The target was a DUF2846 domain-containing protein from Pseudomonas.

Target sequence: MKRTVGLLALIGALHGCASVPMGDQATDNEMKRFGTIPDMSRIYIYRNETMGAAIKMTVTIDGRVIGATAANTYLVADVPAGPHTIGSDAENLTMLKVNTLPGKNIYVWQEVKMGFGYARSQLHLVPEAEGKEGVLETKLASSL

Starting minibinder sequence: DPFEFFMFFFNEFLELNGGKGEEEALKFKDRFKELRDRGASEEEYEELFDEFKKFFEEVYKKNR

A model of the two together, with the target as the first chain:
Amino acid sequence: MKRTVGLLALIGALHGCASVPMGDQATDNEMKRFGTIPDMSRIYIYRNETMGAAIKMTVTIDGRVIGATAANTYLVADVPAGPHTIGSDAENLTMLKVNTLPGKNIYVWQEVKMGFGYARSQLHLVPEAEGKEGVLETKLASSL
Amino acid sequence: DPFEFFMFFFNEFLELNGGKGEEEALKFKDRFKELRDRGASEEEYEELFDEFKKFFEEVYKKNR
């Protein structure tokens, strides 16, 4: 039988609606307080665009997969201060090099871009105020 | 195929926005058809896609 029976209610009416494991609400609330860790840096990677509900994108830090994003989700990771490479894996692999400072959070916008077989992405280091606003529009995905 | 990739998001637009902005979305569709018909570059597709994405998000925000 070619017909699918289980349609998602709201955003799942489209072909290939993507989902990712979601983080718990208490952790989402805590991360949205934007606290700092004196000897570490917290990296927020967010997708606050609604377009692309069917698209998942894998995120890496220093070559380690930390999770995947869907539309309107974010990931967070705590790293030692210093140089790091953030990766976004889609049709292309995009990398962003950052140098983090102790007790400083950074905010990275994951942008959905035009692809030819699947979506591409671009990573943007954004100012703190912009990044906080973007993260607040999203929900925490589970990290690995 | 970049036109088929765009059409996926065009259909998403119609579904999520309940027909709001359909007239302008159809103009984007015609512009993407023109790119396909003349074999446009990846850069041209990317620029138009970025315009469409901005439009998509603006209509969606008004619809929230």

All structures and outcomes described here were predicted computationally, and none was measured in an experiment.

## Variant 1: F49L

The swap F49L left predicted binding essentially unchanged. In helix 3 of the binder, F49 lay against target M51 and M114, whereas the smaller leucine reached only M114. The pose shifted, bringing binder F9 onto M114 and breaking the salt bridge from binder E42 to target R120, so gains may have offset losses. The starting sequence remained the working design.

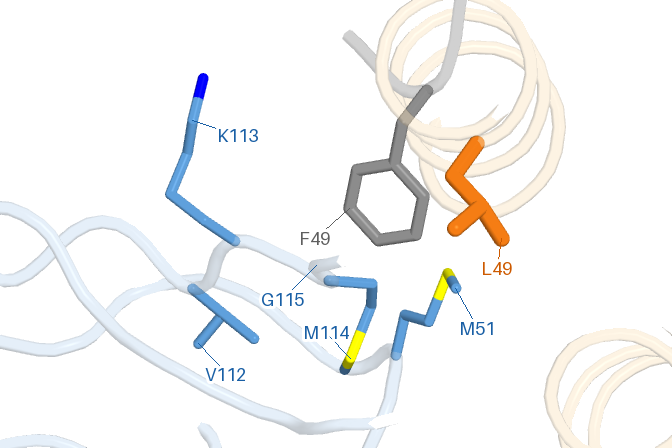
F49L near target M51 and M114, with the old side chain in gray, the new one in orange and target residues in blue. Each close-up shows one of several predicted models, with close polar atoms joined by dashes; the text follows the consensus of the predictions, so the two can differ.

## Variant 2: E57H

E57H was predicted to impair binding and was discarded. The helix 3 glutamate had rested against target E49 and T50 and hydrogen-bonded to the backbone of T50 and M51. With histidine, the binder could not be placed reliably, suggesting that this loop backbone was better served by a carboxylate.

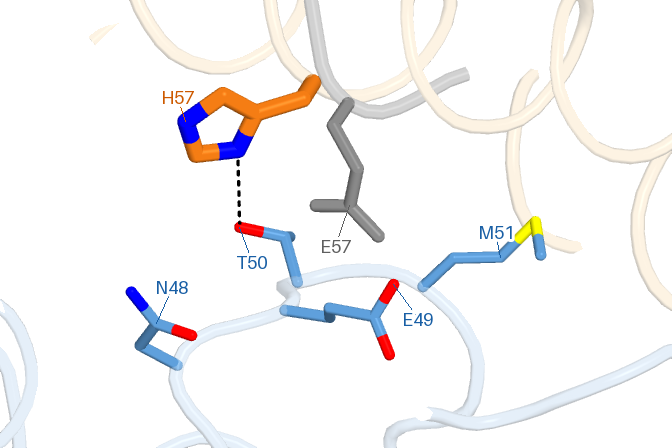
E57H beside target E49, T50 and M51.

## Variant 3: E15D

E15D scored level with the working design and was not retained. Neither acid made a persistent target contact from this helix 1 position, which probably explains why shortening the side chain mattered little.

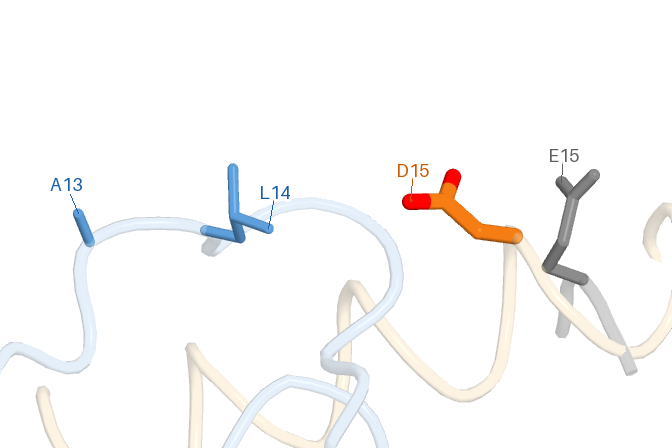
E15D with target A13 and L14.

## Variant 4: E12W

With E12W, the modelled interface deteriorated. Binder E12, in helix 1, had touched target M51 and G52 and formed hydrogen bonds to the backbone of G52 and A53. The variant yielded no dependable pose, plausibly because a bulky indole cannot accept those bonds as a carboxylate does.

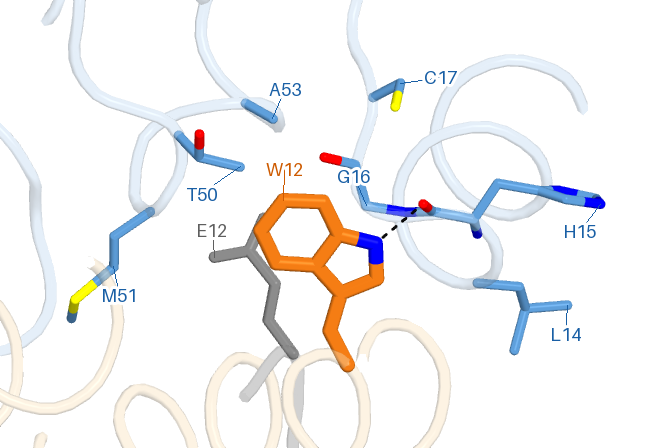
E12W near target T50, M51 and A53.

## Variant 5: F5L+E42F

F5L+E42F was predicted to improve binding and became the working design. In helix 1, L5 kept the contacts with target M114, G115 and Y118 but lost A119. In helix 3, F42 gave up the salt bridge to target R120 and spread from F116 onto M114 and G115. Nonpolar packing may have suited this loop better than the charge pair, although the contributions of the swaps were not separated.

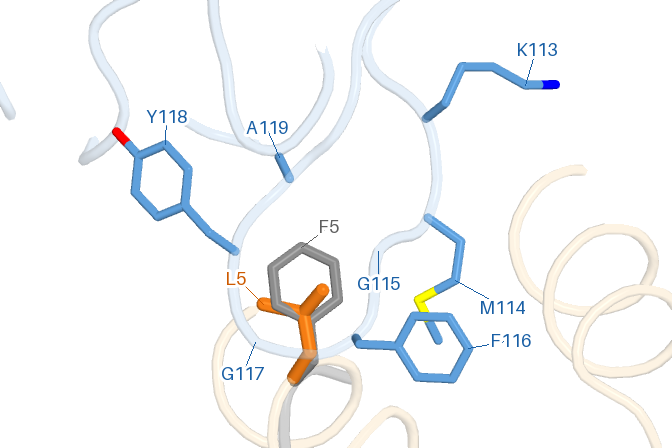
F5L against the target segment from K113 to A119.

## Variant 6: F42M+K53P

F42M+K53P scored far below the working design. No reliable complex emerged once the F42 ring on target M114, G115 and F116 was removed together with binder K53. That lysine had touched target M51, formed salt bridges with E49 and E111, and hydrogen-bonded to the V112 backbone. Proline cannot supply those polar interactions and may also have distorted helix 3, but either swap could have contributed.

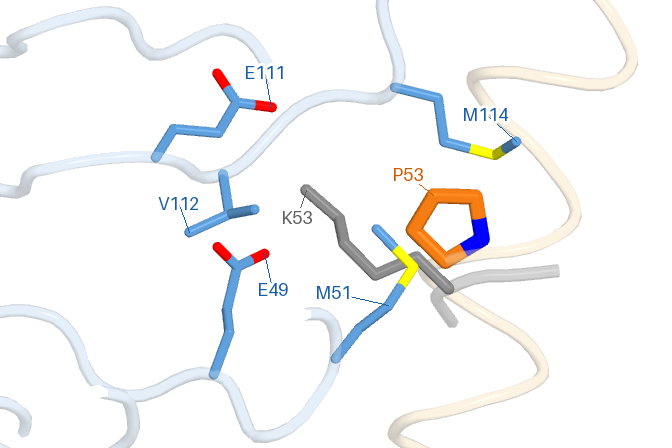
K53P facing target E49, M51, E111 and V112.

## Variant 7: N17F

The modelled interface improved with N17F, which was carried forward. Neither residue at this helix 1 position touched the target consistently, although binder E46 gained a contact with target M114. The effect may have been indirect, as the contacts offered no clear explanation.

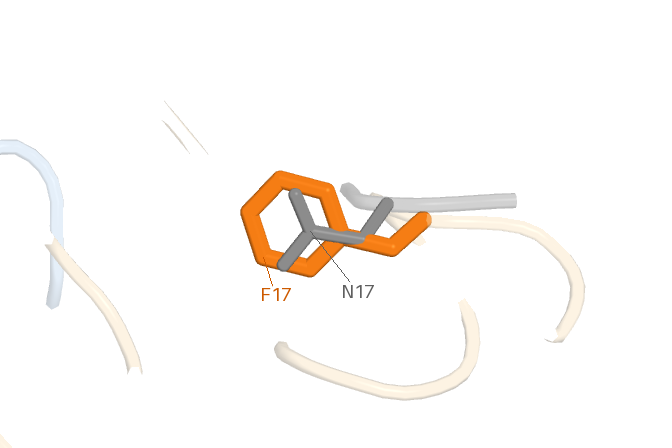
N17F, with the earlier binder laid onto the new pose and no target residue close enough to draw.

## Variant 8: E47K

E47K made no appreciable difference to predicted binding and was left out. This helix 3 position had no lasting contact with the target in either form, consistent with its tolerance of a charge reversal.

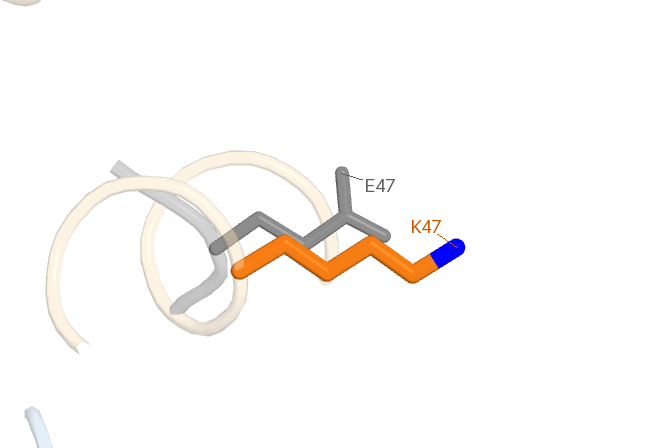
E47K, with no target residue near enough to be shown.

## Variant 9: F52L

F52L was predicted to impair binding severely. Leucine still met target M51 from helix 3, as phenylalanine had, but binder E46 lost target M114 and binder F56 lost target T50. The larger ring may therefore have helped to hold the rest of the helix in position.

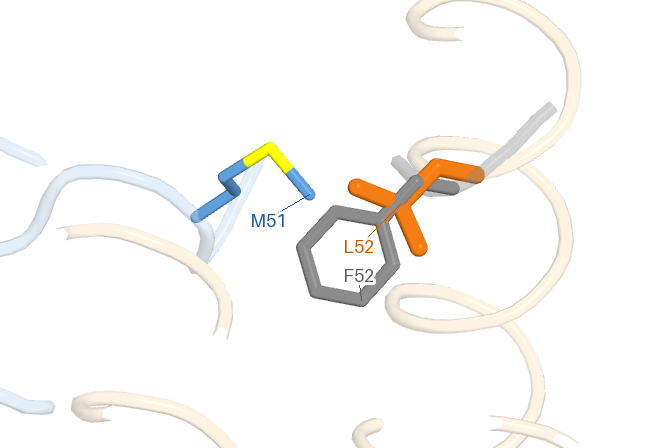
F52L beside target M51.

## Variant 10: F6I+F56W

F6I+F56W scored below the working design. In helix 1, I6 settled against target M114, which F6 had only grazed. In helix 3, W56 kept the contacts with target T50 and M51 and added a hydrogen bond to T50. Elsewhere, binder E12 gained target A53 and binder F8 lost target I55. These changes, mostly gains, did not explain the decline.

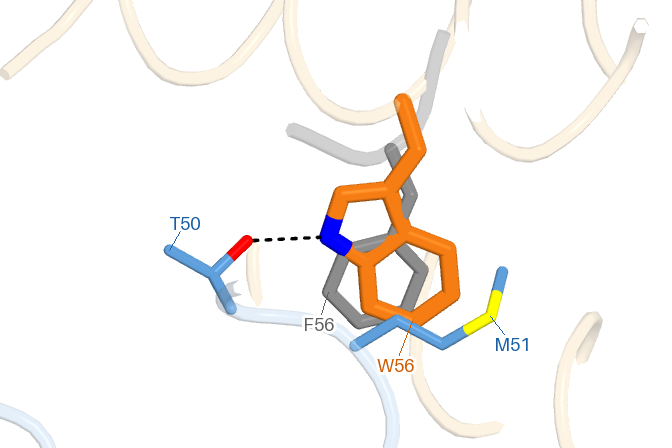
F56W next to target T50 and M51.

## Variant 11: F8E

With F8E, the modelled interface improved greatly, and the swap joined F5L, E42F and N17F in the working design. F8, in helix 1, had lain against target A54 and I55, whereas the glutamate made no stable contact. Binder L5, however, now reached target G117. Removing the ring may have let the helix sit more favorably, though this small rearrangement hardly accounted for so large a gain.

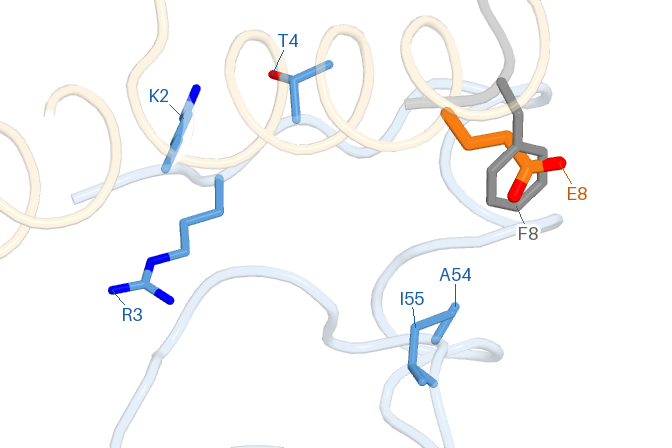
F8E with target K2, R3, T4, A54 and I55.

## Variant 12: E46Q+F49Y

E46Q+F49Y was predicted to impair binding strongly. Both helix 3 residues kept their partners, Q46 on target M114 and Y49 on target M51, V112, K113 and M114. The tyrosine even added a hydrogen bond to the V112 backbone, while binder L5 lost target G117. Accommodating a hydroxyl between the methionines may have cost more than the bond returned, but a role for E46Q could not be excluded.

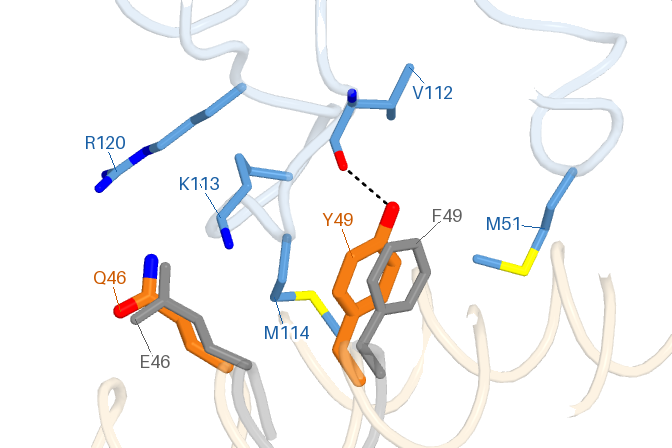
E46Q+F49Y near target M51, V112, K113 and M114.

## Variant 13: L5E

The modelled interface deteriorated sharply with L5E. Glutamate retained the contacts with target M114, G115 and Y118 and hydrogen-bonded to the G115 backbone, but no longer reached G117. Binder E46 also lost target M114, and binder F49 lost target V112. Since phenylalanine and leucine had both been accommodated here, the likely cost was stripping water from a charge in a largely nonpolar site.

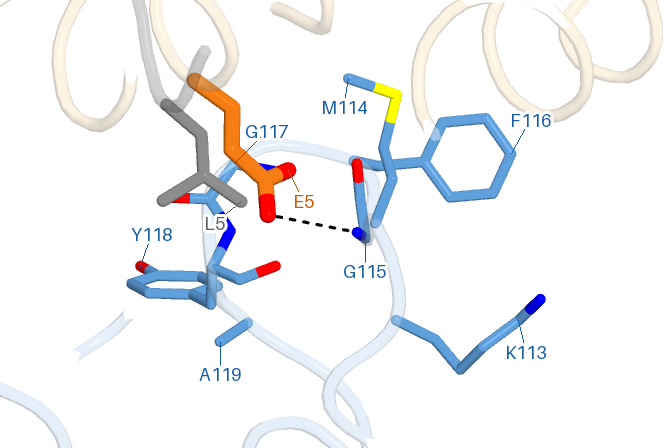
L5E among target M114, G115, G117 and Y118.

## Variant 14: F9A+K53D

F9A+K53D scored far below the working design, and no trustworthy pose was obtained. Alanine removed the helix 1 ring that had covered target M51, G52 and I55. Aspartate put a negative charge where binder K53 had paired with target E49 and E111. Lost packing and charge repulsion were both plausible causes and could not be distinguished.

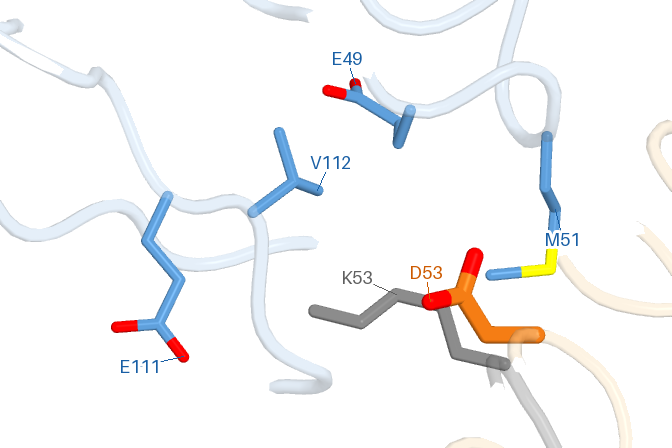
K53D opposite target E49 and E111.

## Variant 15: E15Y

E15Y was predicted to impair binding. Unlike the glutamate, which had no regular partner, the tyrosine engaged target I11 and H15, outside the main site, while binder L5 lost target G117. Given that aspartate had made no difference, the aromatic ring may have introduced contacts that competed with the established arrangement.

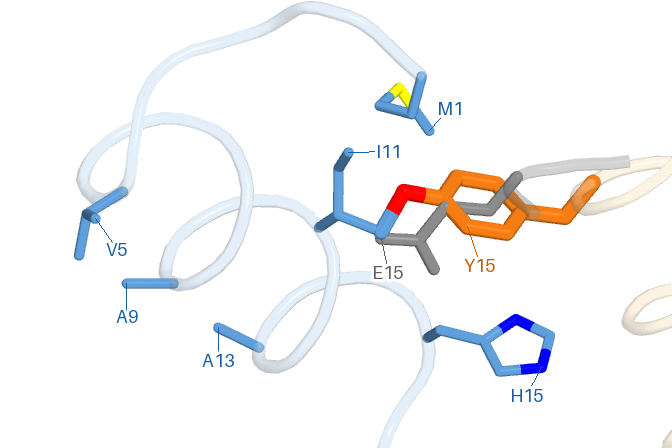
E15Y with target I11, A13 and H15.

## Variant 16: E12K

After the swap E12K, the modelled interface deteriorated markedly. Lysine lost the hydrogen bonds to the backbone of target G52 and A53, along with the packing on M51 and G52, and merely brushed C17. Binder F9 moved from target G52 to V112, and binder K53 came close to the like charge of target K113. Together with E12W, this suggested a need for a hydrogen-bond acceptor at position 12.

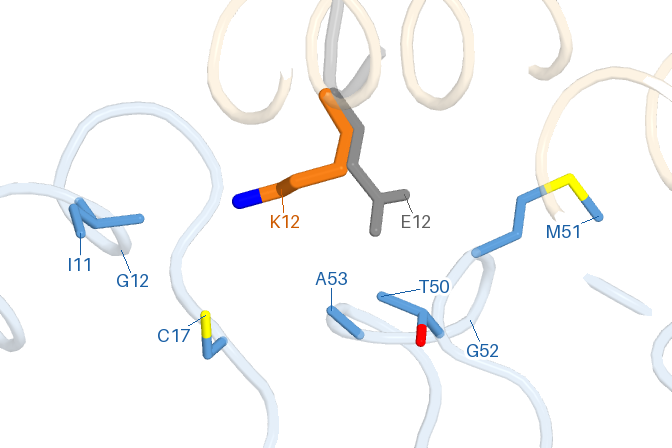
E12K with target C17, M51, G52 and A53.

## Variant 17: F6I

F6I alone scored below the working design. Isoleucine again turned a marginal contact with target M114 into a fuller one, so the contacts did not explain the loss. A β-branched residue may have supported helix 1 less well than phenylalanine. The swap could thus have contributed to the decline of F6I+F56W, although that variant lacked F8E.

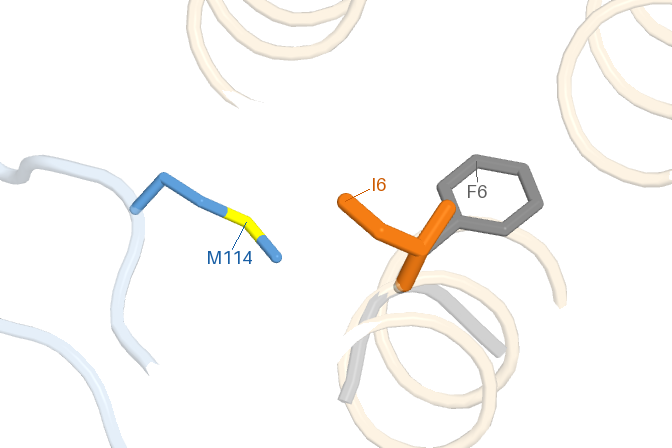
F6I beside target M114.

## Variant 18: F9Y+D50S

F9Y+D50S was predicted to impair binding. Y9 stayed on target M51 and G52 but lost I55. In helix 3, S50 shed both the salt bridge to target K113 and an unfavorable approach to target E111. Binder E57 gained a hydrogen bond to target T50, while binder E46 lost target M114. Either the reduced packing or the missing charge pair could have been responsible.

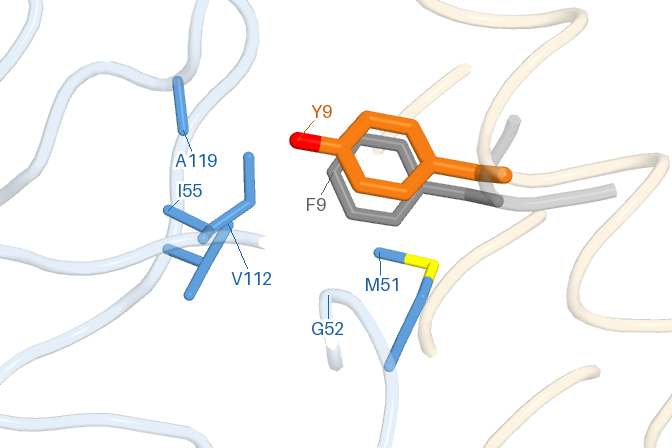
F9Y near target M51, G52 and I55.

## The resulting design and the target's preferences

The best design carried F5L+F8E+N17F+E42F. It scored far above the starting sequence, and its interface was predicted with confidence.

Final sequence: DPFELFMEFFNEFLELFGGKGEEEALKFKDRFKELRDRGASFEEYEELFDEFKKFFEEVYKKNR

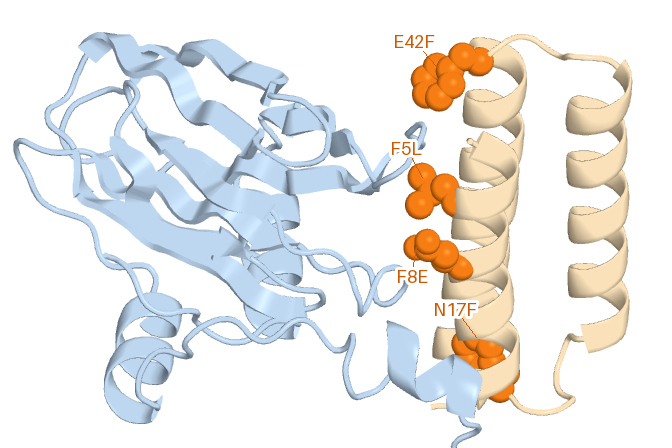
The whole final complex, with the target in pale blue, the binder in pale orange and the side chains changed from the start as orange spheres.

The predictions favored a binder whose helices 1 and 3 presented nonpolar side chains to the target loops bearing M51 and M114. Binder F9, F49, F52 and F56 surrounded target M51, with F49 also spanning to M114, while binder L5 and F42 covered the M114 loop. Around this core, the favored designs kept binder E12 and E57 as acceptors for the target backbone from T50 to A53, and binder K53 as a positive partner for target E49 and E111. Away from steady contact, glutamate was preferred to phenylalanine at binder position 8, and phenylalanine to asparagine at position 17.

The predictions disfavored a negative charge at binder position 5, loss of the carboxylates at 12 and 57, leucine at 52, isoleucine at 6 and tyrosine at 15. Replacing K53 or F9, or placing tyrosine at 49, also fared poorly, though only in combined swaps. An added contact or hydrogen bond was not in itself a sign of better predicted binding, since several variants that gained one scored lower.